The starting design was a 114-residue nanobody (VHH) modelled against FabZ, a 3-hydroxyacyl-ACP dehydratase from Alphaproteobacteria. It lay across a patch of the target's strands and adjoining loops, touching it with all three CDRs and part of the framework. Every structure and binding outcome described here was computed, and none was measured.

Target sequence: MIDIKGIEAVIPHRGDMRMVDEIREYTETSGVGIKYVRPDEFWCAGHFPGNPIMPGVLQIEALAQTACFIVFKQLGTTGKDTLGYFTTMERIKFSHMVKPGDTLELHVEVIAKKMTMYKFRGIALVGGKKVSEATFTAIMN

Starting nanobody: DVQLQESGGGLVQAGGSLRLSCAASGSIDDFQVMGWWRQAPGKEREFVARIVKDMTPALADSVKGRFTISIDSAENTLALQMNRLKPEDTAVYYCFASRDREYWGQGTQVTVSS

This is the structural model for those sequences.
């Protein structure tokens, strides 16, 4: 298990934009990130007033940050030398609302690589139930 | 309410093989995640292998090439085939499954002698 300090040693995301609180385990091509969804998240007040629901796009961001961690560890690099950028997202589905108090389990797998381009499958779970999924491509350079 | 029951543990010589099975009281096809963790005396529980629905099975680096994880839908079981066992593989092996919550088996002892 890798905590916030270990995550920030690898990927460059900080403050409200860091969407991963733990890396539970990872392999050369897969991993599981954890996000504890707090009542004081920056989006709670505005999305939606009186009814905080985690924006689906931030769930995809959390999957991408977990993927970024895995690839940076595989390459032996960090956010000081390398950045990851989305290029495409496809097959995006949001199946269940995510609310403060939920724990997101962020499963990612590298499914293709060509030079600096990586394709991932991502699935987010709450209590074992799939809440969102996407296939996405990023450049890591 | 799901119950997980491990079987197939025991004592084996180094280089030998064992096959662990995990029987589930509910349909195994309903789980989003299934896998195996292990715990050696005095150590924290560690990841061994997992299957996530619609993803490629993952194995810890320490067992990759030696262990295989699979689901037998007809028998409603999760299996861990363990080959070329080493003394370092000695641990209690726990079946894990996740659907509406996390479920754990009681564990089965695997002991590998030199």

Residues are numbered sequentially along each chain, without an antibody numbering scheme. In the binder's CDR2, R50 formed a salt bridge with target E25, V52 and M55 rested against the area around target H107, and T56 hydrogen-bonded to target E109. From CDR1, Q32 met target L125 and V33 met target H107, while framework residues W37 and F47 leaned on target E25. In CDR3, R99 and R101 made backbone hydrogen bonds to target K129 and G127, respectively. Binder D61 and E102 each sat near a like charge, target E28 and E105.

The first trial, Q32->V, changed the CDR1 glutamine that lay against target L125. The mutation was predicted to be advantageous and was carried forward in the working design. Valine kept the leucine contact, while binder T56 settled against target E109 and binder S98 gained a hydrogen bond to the backbone of target G128. A compact nonpolar side chain probably suited the leucine better than a flexible amide did.

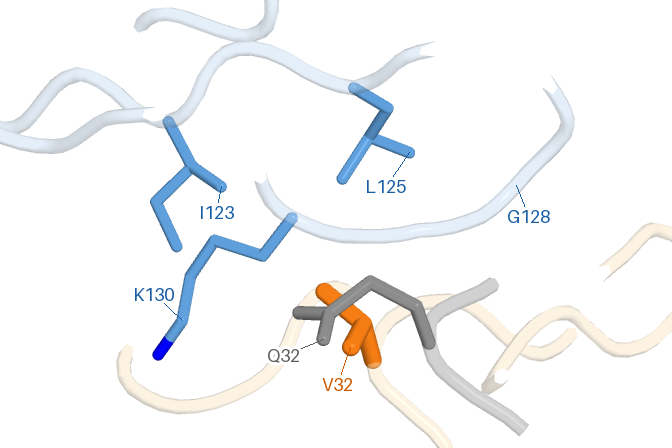
Binder Q32->V is shown with target I123, L125, G128 and K130, with the old side chain in gray, the new one in orange and target residues in blue. Dashes in these pictures mark polar contacts in a single prediction; only those that persist from model to model count as bonds in the text.

Next came L59->I, at a CDR2 position that only grazed target T27. It was predicted to be tolerated, with no real gain, so leucine stayed. Isoleucine was just as marginal a neighbour of T27, which likely left its different branching with little to affect.

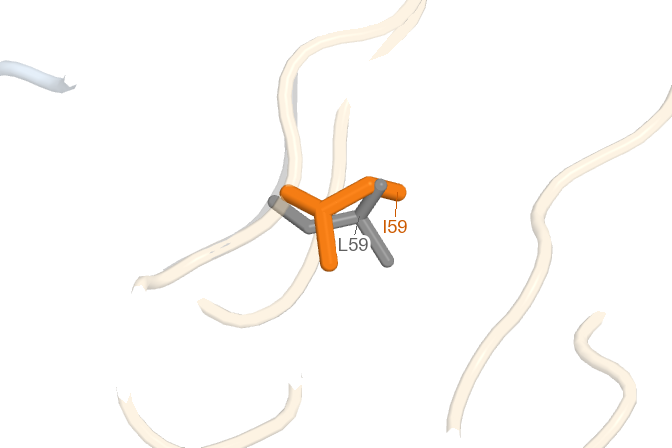
Binder L59->I is shown, with no target residue near enough to draw.

In V52->I, the binder valine resting on target H107 was lengthened by one carbon. This was predicted to weaken binding greatly, and it was dropped. Isoleucine still lay against H107, so the contacts did not explain the loss, although a tight space may have been involved.

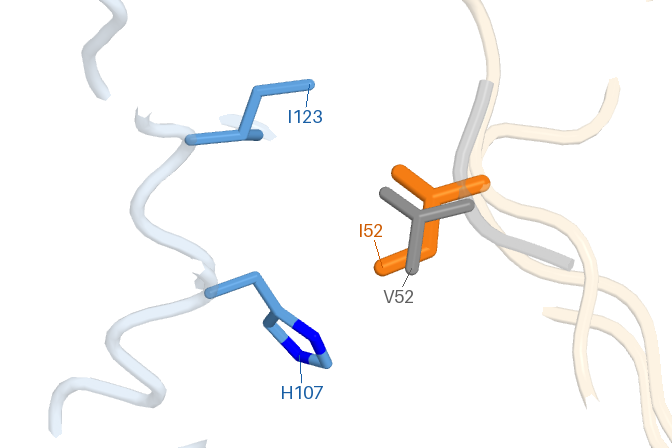
Binder V52->I is shown beside target H107 and I123.

L59->W placed a large aromatic ring where the binder's leucine had brushed target T27. The change was predicted to be harmless but no better, and the working design kept L59. Even tryptophan scarcely reached T27, suggesting that this side chain lay mostly outside the interface.

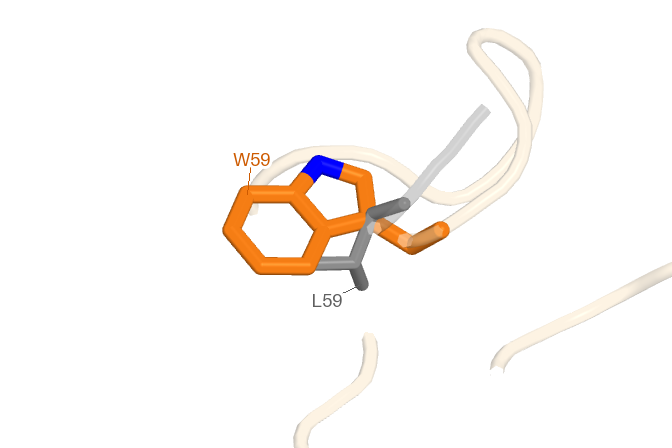
Binder L59->W is shown, with no target residue within drawing distance.

M55->E altered a CDR2 methionine that spread across target H107, V108 and E109 on one strand and R121, G122 and I123 on another. It was predicted to be severely damaging and was discarded. The variant could not be placed on the target with confidence. Burying a carboxylate costs it its surrounding water, and the nearby target E109 may have repelled it despite the positive charge of R121.

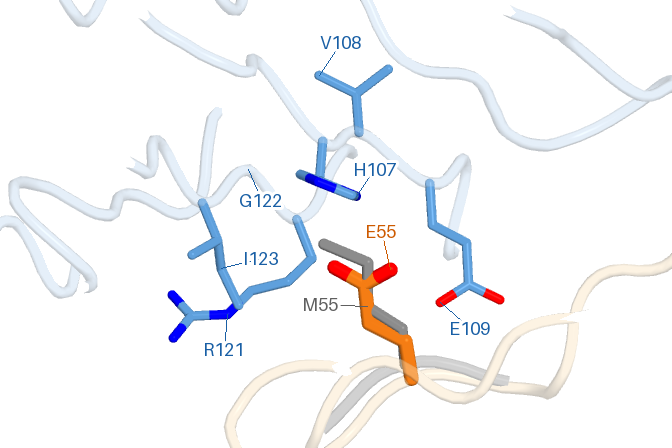
Binder M55->E is shown with target H107, V108, E109, R121, G122 and I123.

With K53->R, one positive side chain replaced another at a binder position in faint contact with target I123. Predicted binding was essentially unchanged, and lysine was retained. Arginine also stayed at the fringe of I123. The neighbouring binder D54 came near the like charge of target E133, with no evident net cost.

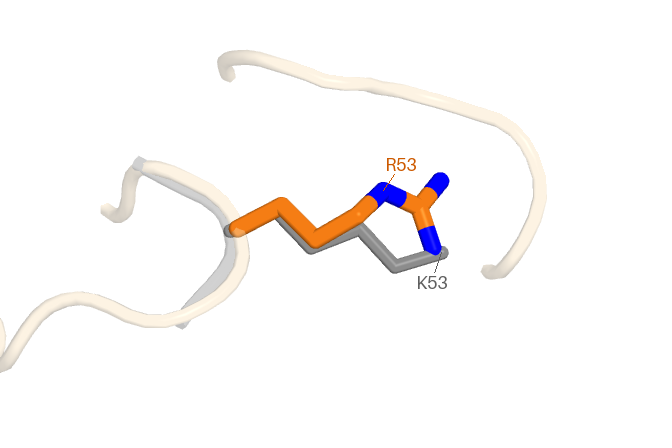
Binder K53->R is shown, with no target residue close enough to include.

R50->V removed the binder arginine that paired with target E25 and hydrogen-bonded to target S30. This mutation was expected to hurt badly, so R50 remained. No reliable binding arrangement emerged. Valine offered neither the reach nor the charged, hydrogen-donating tip of arginine, which was the likely cause.

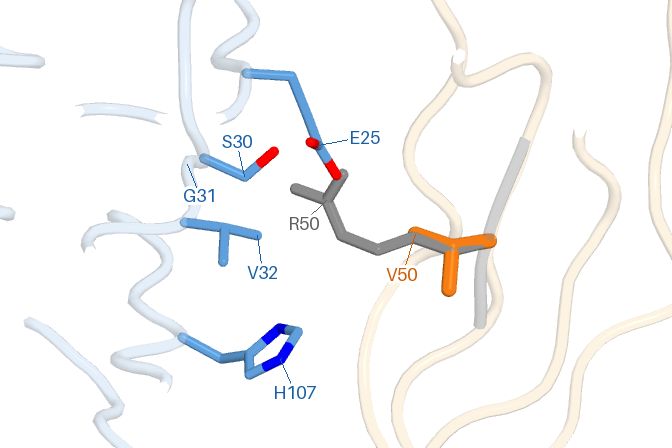
Binder R50->V is overlaid on the working design's pose, with target E25, S30, G31, V32 and H107.

V52->E put an acid in place of the binder valine next to target H107. The substitution was predicted to be very harmful and was not kept. The model gave no trustworthy placement for it. Glutamate is both longer than valine and charged, and either property could have spoiled a close nonpolar fit.

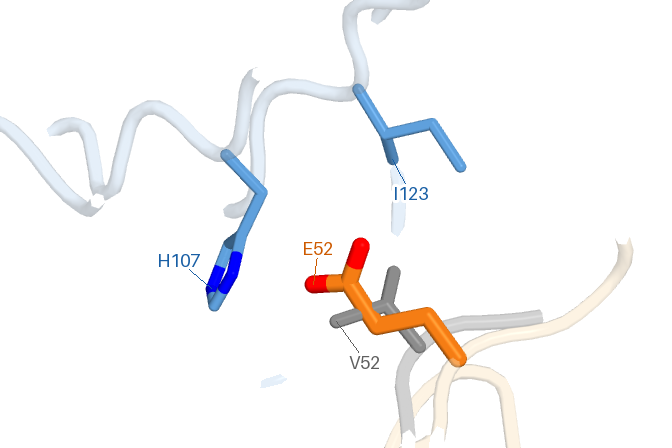
Binder V52->E is laid onto the working design's pose beside target H107 and I123.

In CDR3, S98->Q replaced a serine that nestled against target G128 and hydrogen-bonded to its backbone. It was predicted to weaken binding, and serine stayed. Glutamine still touched G128 but bonded to target E105 instead. Binder W37 picked up contact with target E25 and binder D54 formed a salt bridge with target K130, while binder M55 lost its packing against target G122, as did T56 against target E109. The longer side chain may have shifted the nanobody, with the new contacts failing to repay the lost ones.

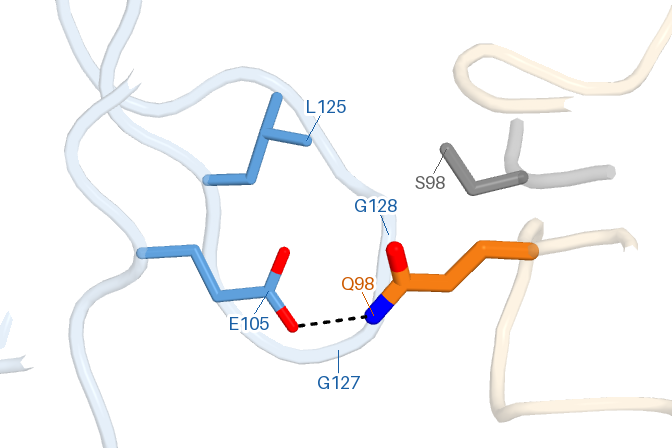
Binder S98->Q is shown with target E105, L125, G127 and G128.

R50->F exchanged the binder's partner for target E25 and S30 for an aromatic residue. The mutation was predicted to be highly damaging and was set aside. As with valine, the nanobody's position became uncertain. Bulk apparently could not stand in for arginine's charge and hydrogen bonding.

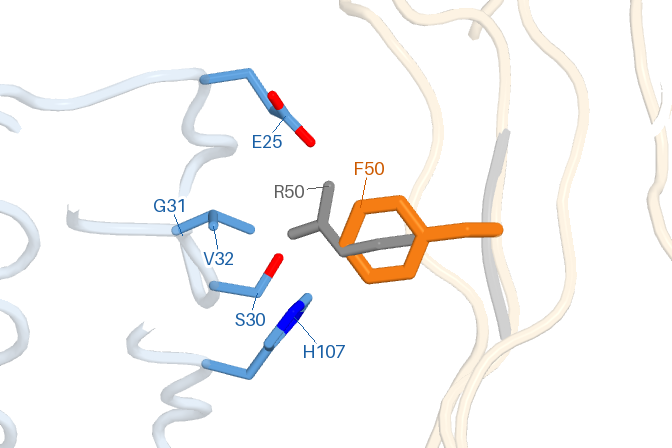
Binder R50->F is superimposed on the working design's pose, with target E25, S30, G31, V32 and H107.

S98->Y introduced a phenol ring where the binder's serine bonded to the backbone of target G128. It was expected to hurt a great deal, and the working design was left alone. No convincing pose was found. Tyrosine carries its hydroxyl much farther out than serine does, so this result and the glutamine one both suggested that the target loop favored a short side chain.

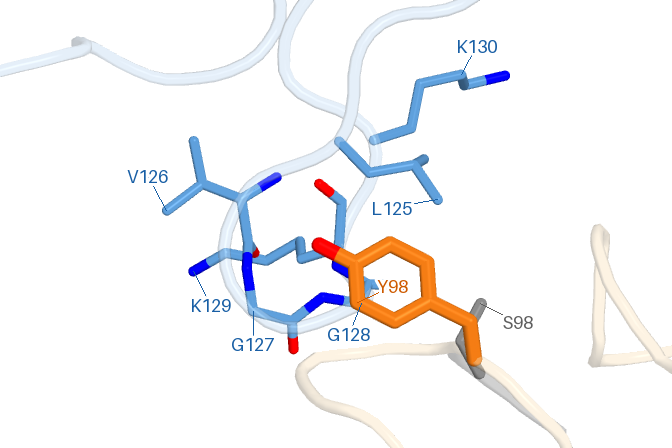
Binder S98->Y is overlaid on the working design's pose, alongside target residues L125 through K130.

M55->W changed the binder methionine lying over target H107 to E109 and R121 to I123. This was predicted to strengthen binding, and the working design became Q32->V/M55->W. Tryptophan covered the same target residues. Binder V33 regained contact with target H107, while binder T56 no longer packed against target E109, though it still hydrogen-bonded there. The broad, uncharged ring probably covered the strands more fully than methionine, without the burial cost of glutamate.

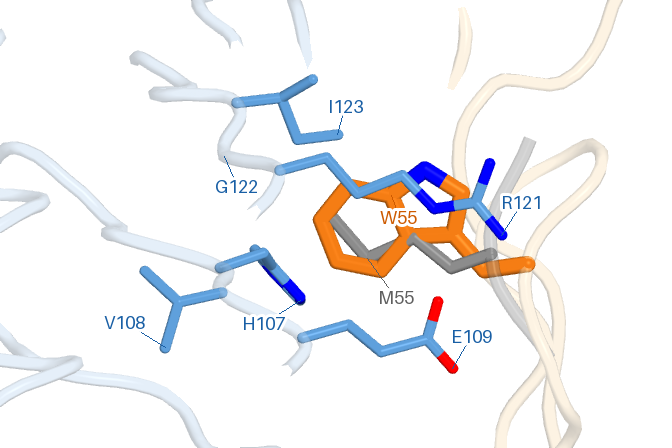
Binder M55->W is shown against target H107, V108, E109, R121, G122 and I123.

V52->A shortened the binder valine, which by then touched both target H107 and I123. It was predicted to be very harmful, so valine was kept. Alanine held no consistent contact with the target. Binder S98 also lost its hydrogen bond to target G128, whose backbone bonded to that of binder R99 instead. A methyl group was probably too small to fill the space.

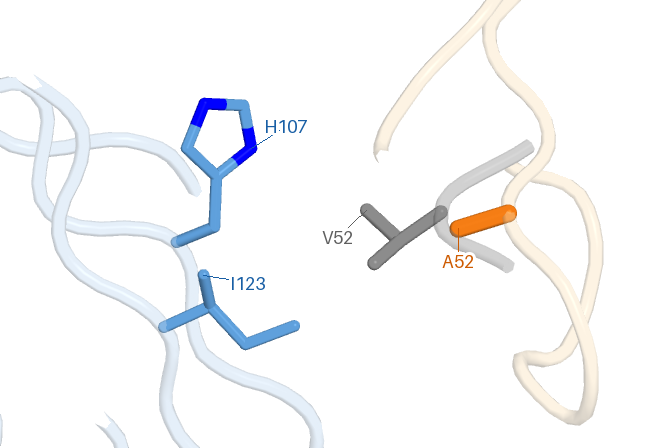
Binder V52->A is shown near target H107 and I123.

A58->T enlarged a CDR2 alanine that only skimmed target T27 and S30. The mutation was predicted to be damaging and was not adopted. Threonine made no firmer contact itself, but binder R50 lost its hydrogen bond to target S30 and binder V52 came away from target H107. The added branch may have disturbed its neighbours, showing how a peripheral residue could matter indirectly.

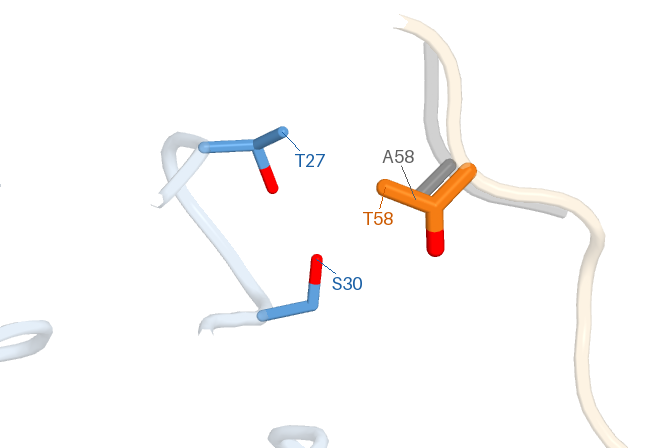
Binder A58->T is shown with target T27 and S30.

V52->F set an aromatic ring where the binder's valine met target H107 and I123. This was predicted to weaken binding sharply, and V52 stayed. Phenylalanine touched the same residues, but binder V33 lost target H107. Together with the isoleucine, glutamate and alanine results, this suggested a space closely matched to valine's size and shape.

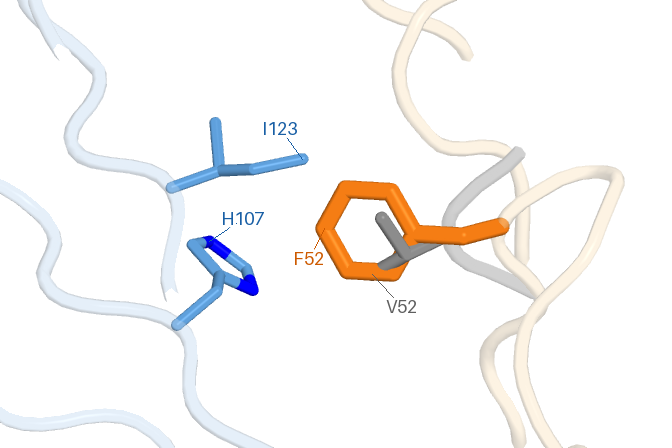
Binder V52->F is shown next to target H107 and I123.

V33->Y replaced the CDR1 valine that leaned on target H107. It was expected to hurt severely and was not carried forward. Tyrosine kept H107, reached target L125 and hydrogen-bonded to target E105. Binder V32 regained target L125, and the backbone bonds from binder R99 and R101 to target K129 and G127 returned, but binder V52 lost H107. These contacts did not readily explain so large a setback, though the ring may have displaced CDR2.

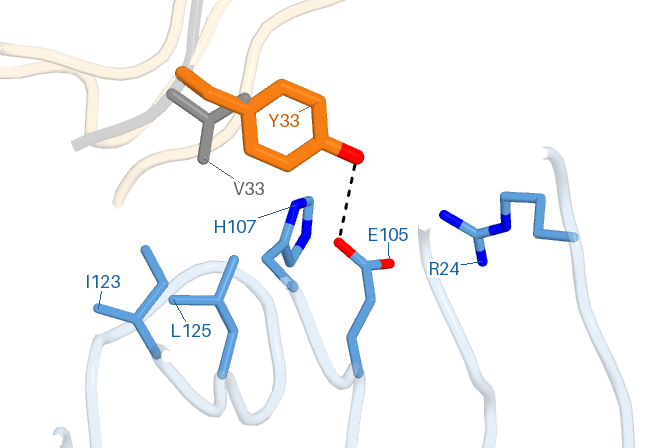
Binder V33->Y is shown with target R24, E105, H107, I123 and L125.

The best design overall was Q32->V/M55->W. It was predicted to bind far better than the starting nanobody, with moderate confidence in its modelled interface.

Final sequence: DVQLQESGGGLVQAGGSLRLSCAASGSIDDFVVMGWWRQAPGKEREFVARIVKDWTPALADSVKGRFTISIDSAENTLALQMNRLKPEDTAVYYCFASRDREYWGQGTQVTVSS

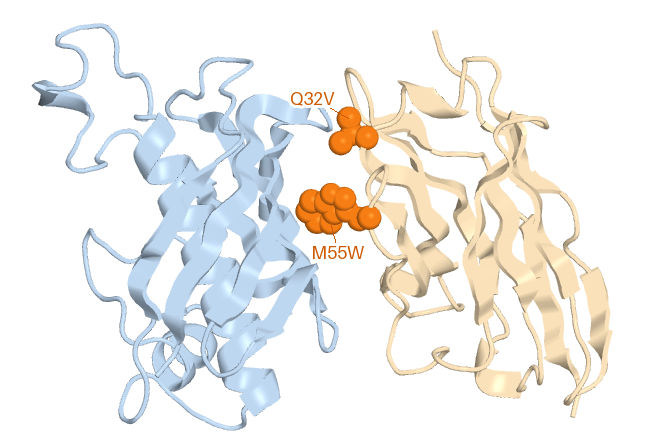
The final complex is shown with the target in pale blue, the binder in pale orange and the Q32->V/M55->W side chains as orange spheres.

Against this target, the predictions favored an interface carried mainly by CDR2. They preferred arginine at binder position 50 to engage target E25 and S30, valine at 52 against target H107 and I123, and a large nonpolar side chain at 55, with tryptophan the best of those tried. Binder T56, never varied, supplied hydrogen bonding to target E109. Around that core, they favored small binder residues: valine at 32 and 33, alanine at 58, and serine at 98 to reach the backbone of target G128. The changes tried at binder 53 and 59 made little difference. The predictions argued against acids at binder 52 or 55, nonpolar replacements for R50, any resizing of V52, and extra bulk at 33, 58 or 98, even when a larger side chain brought new contacts.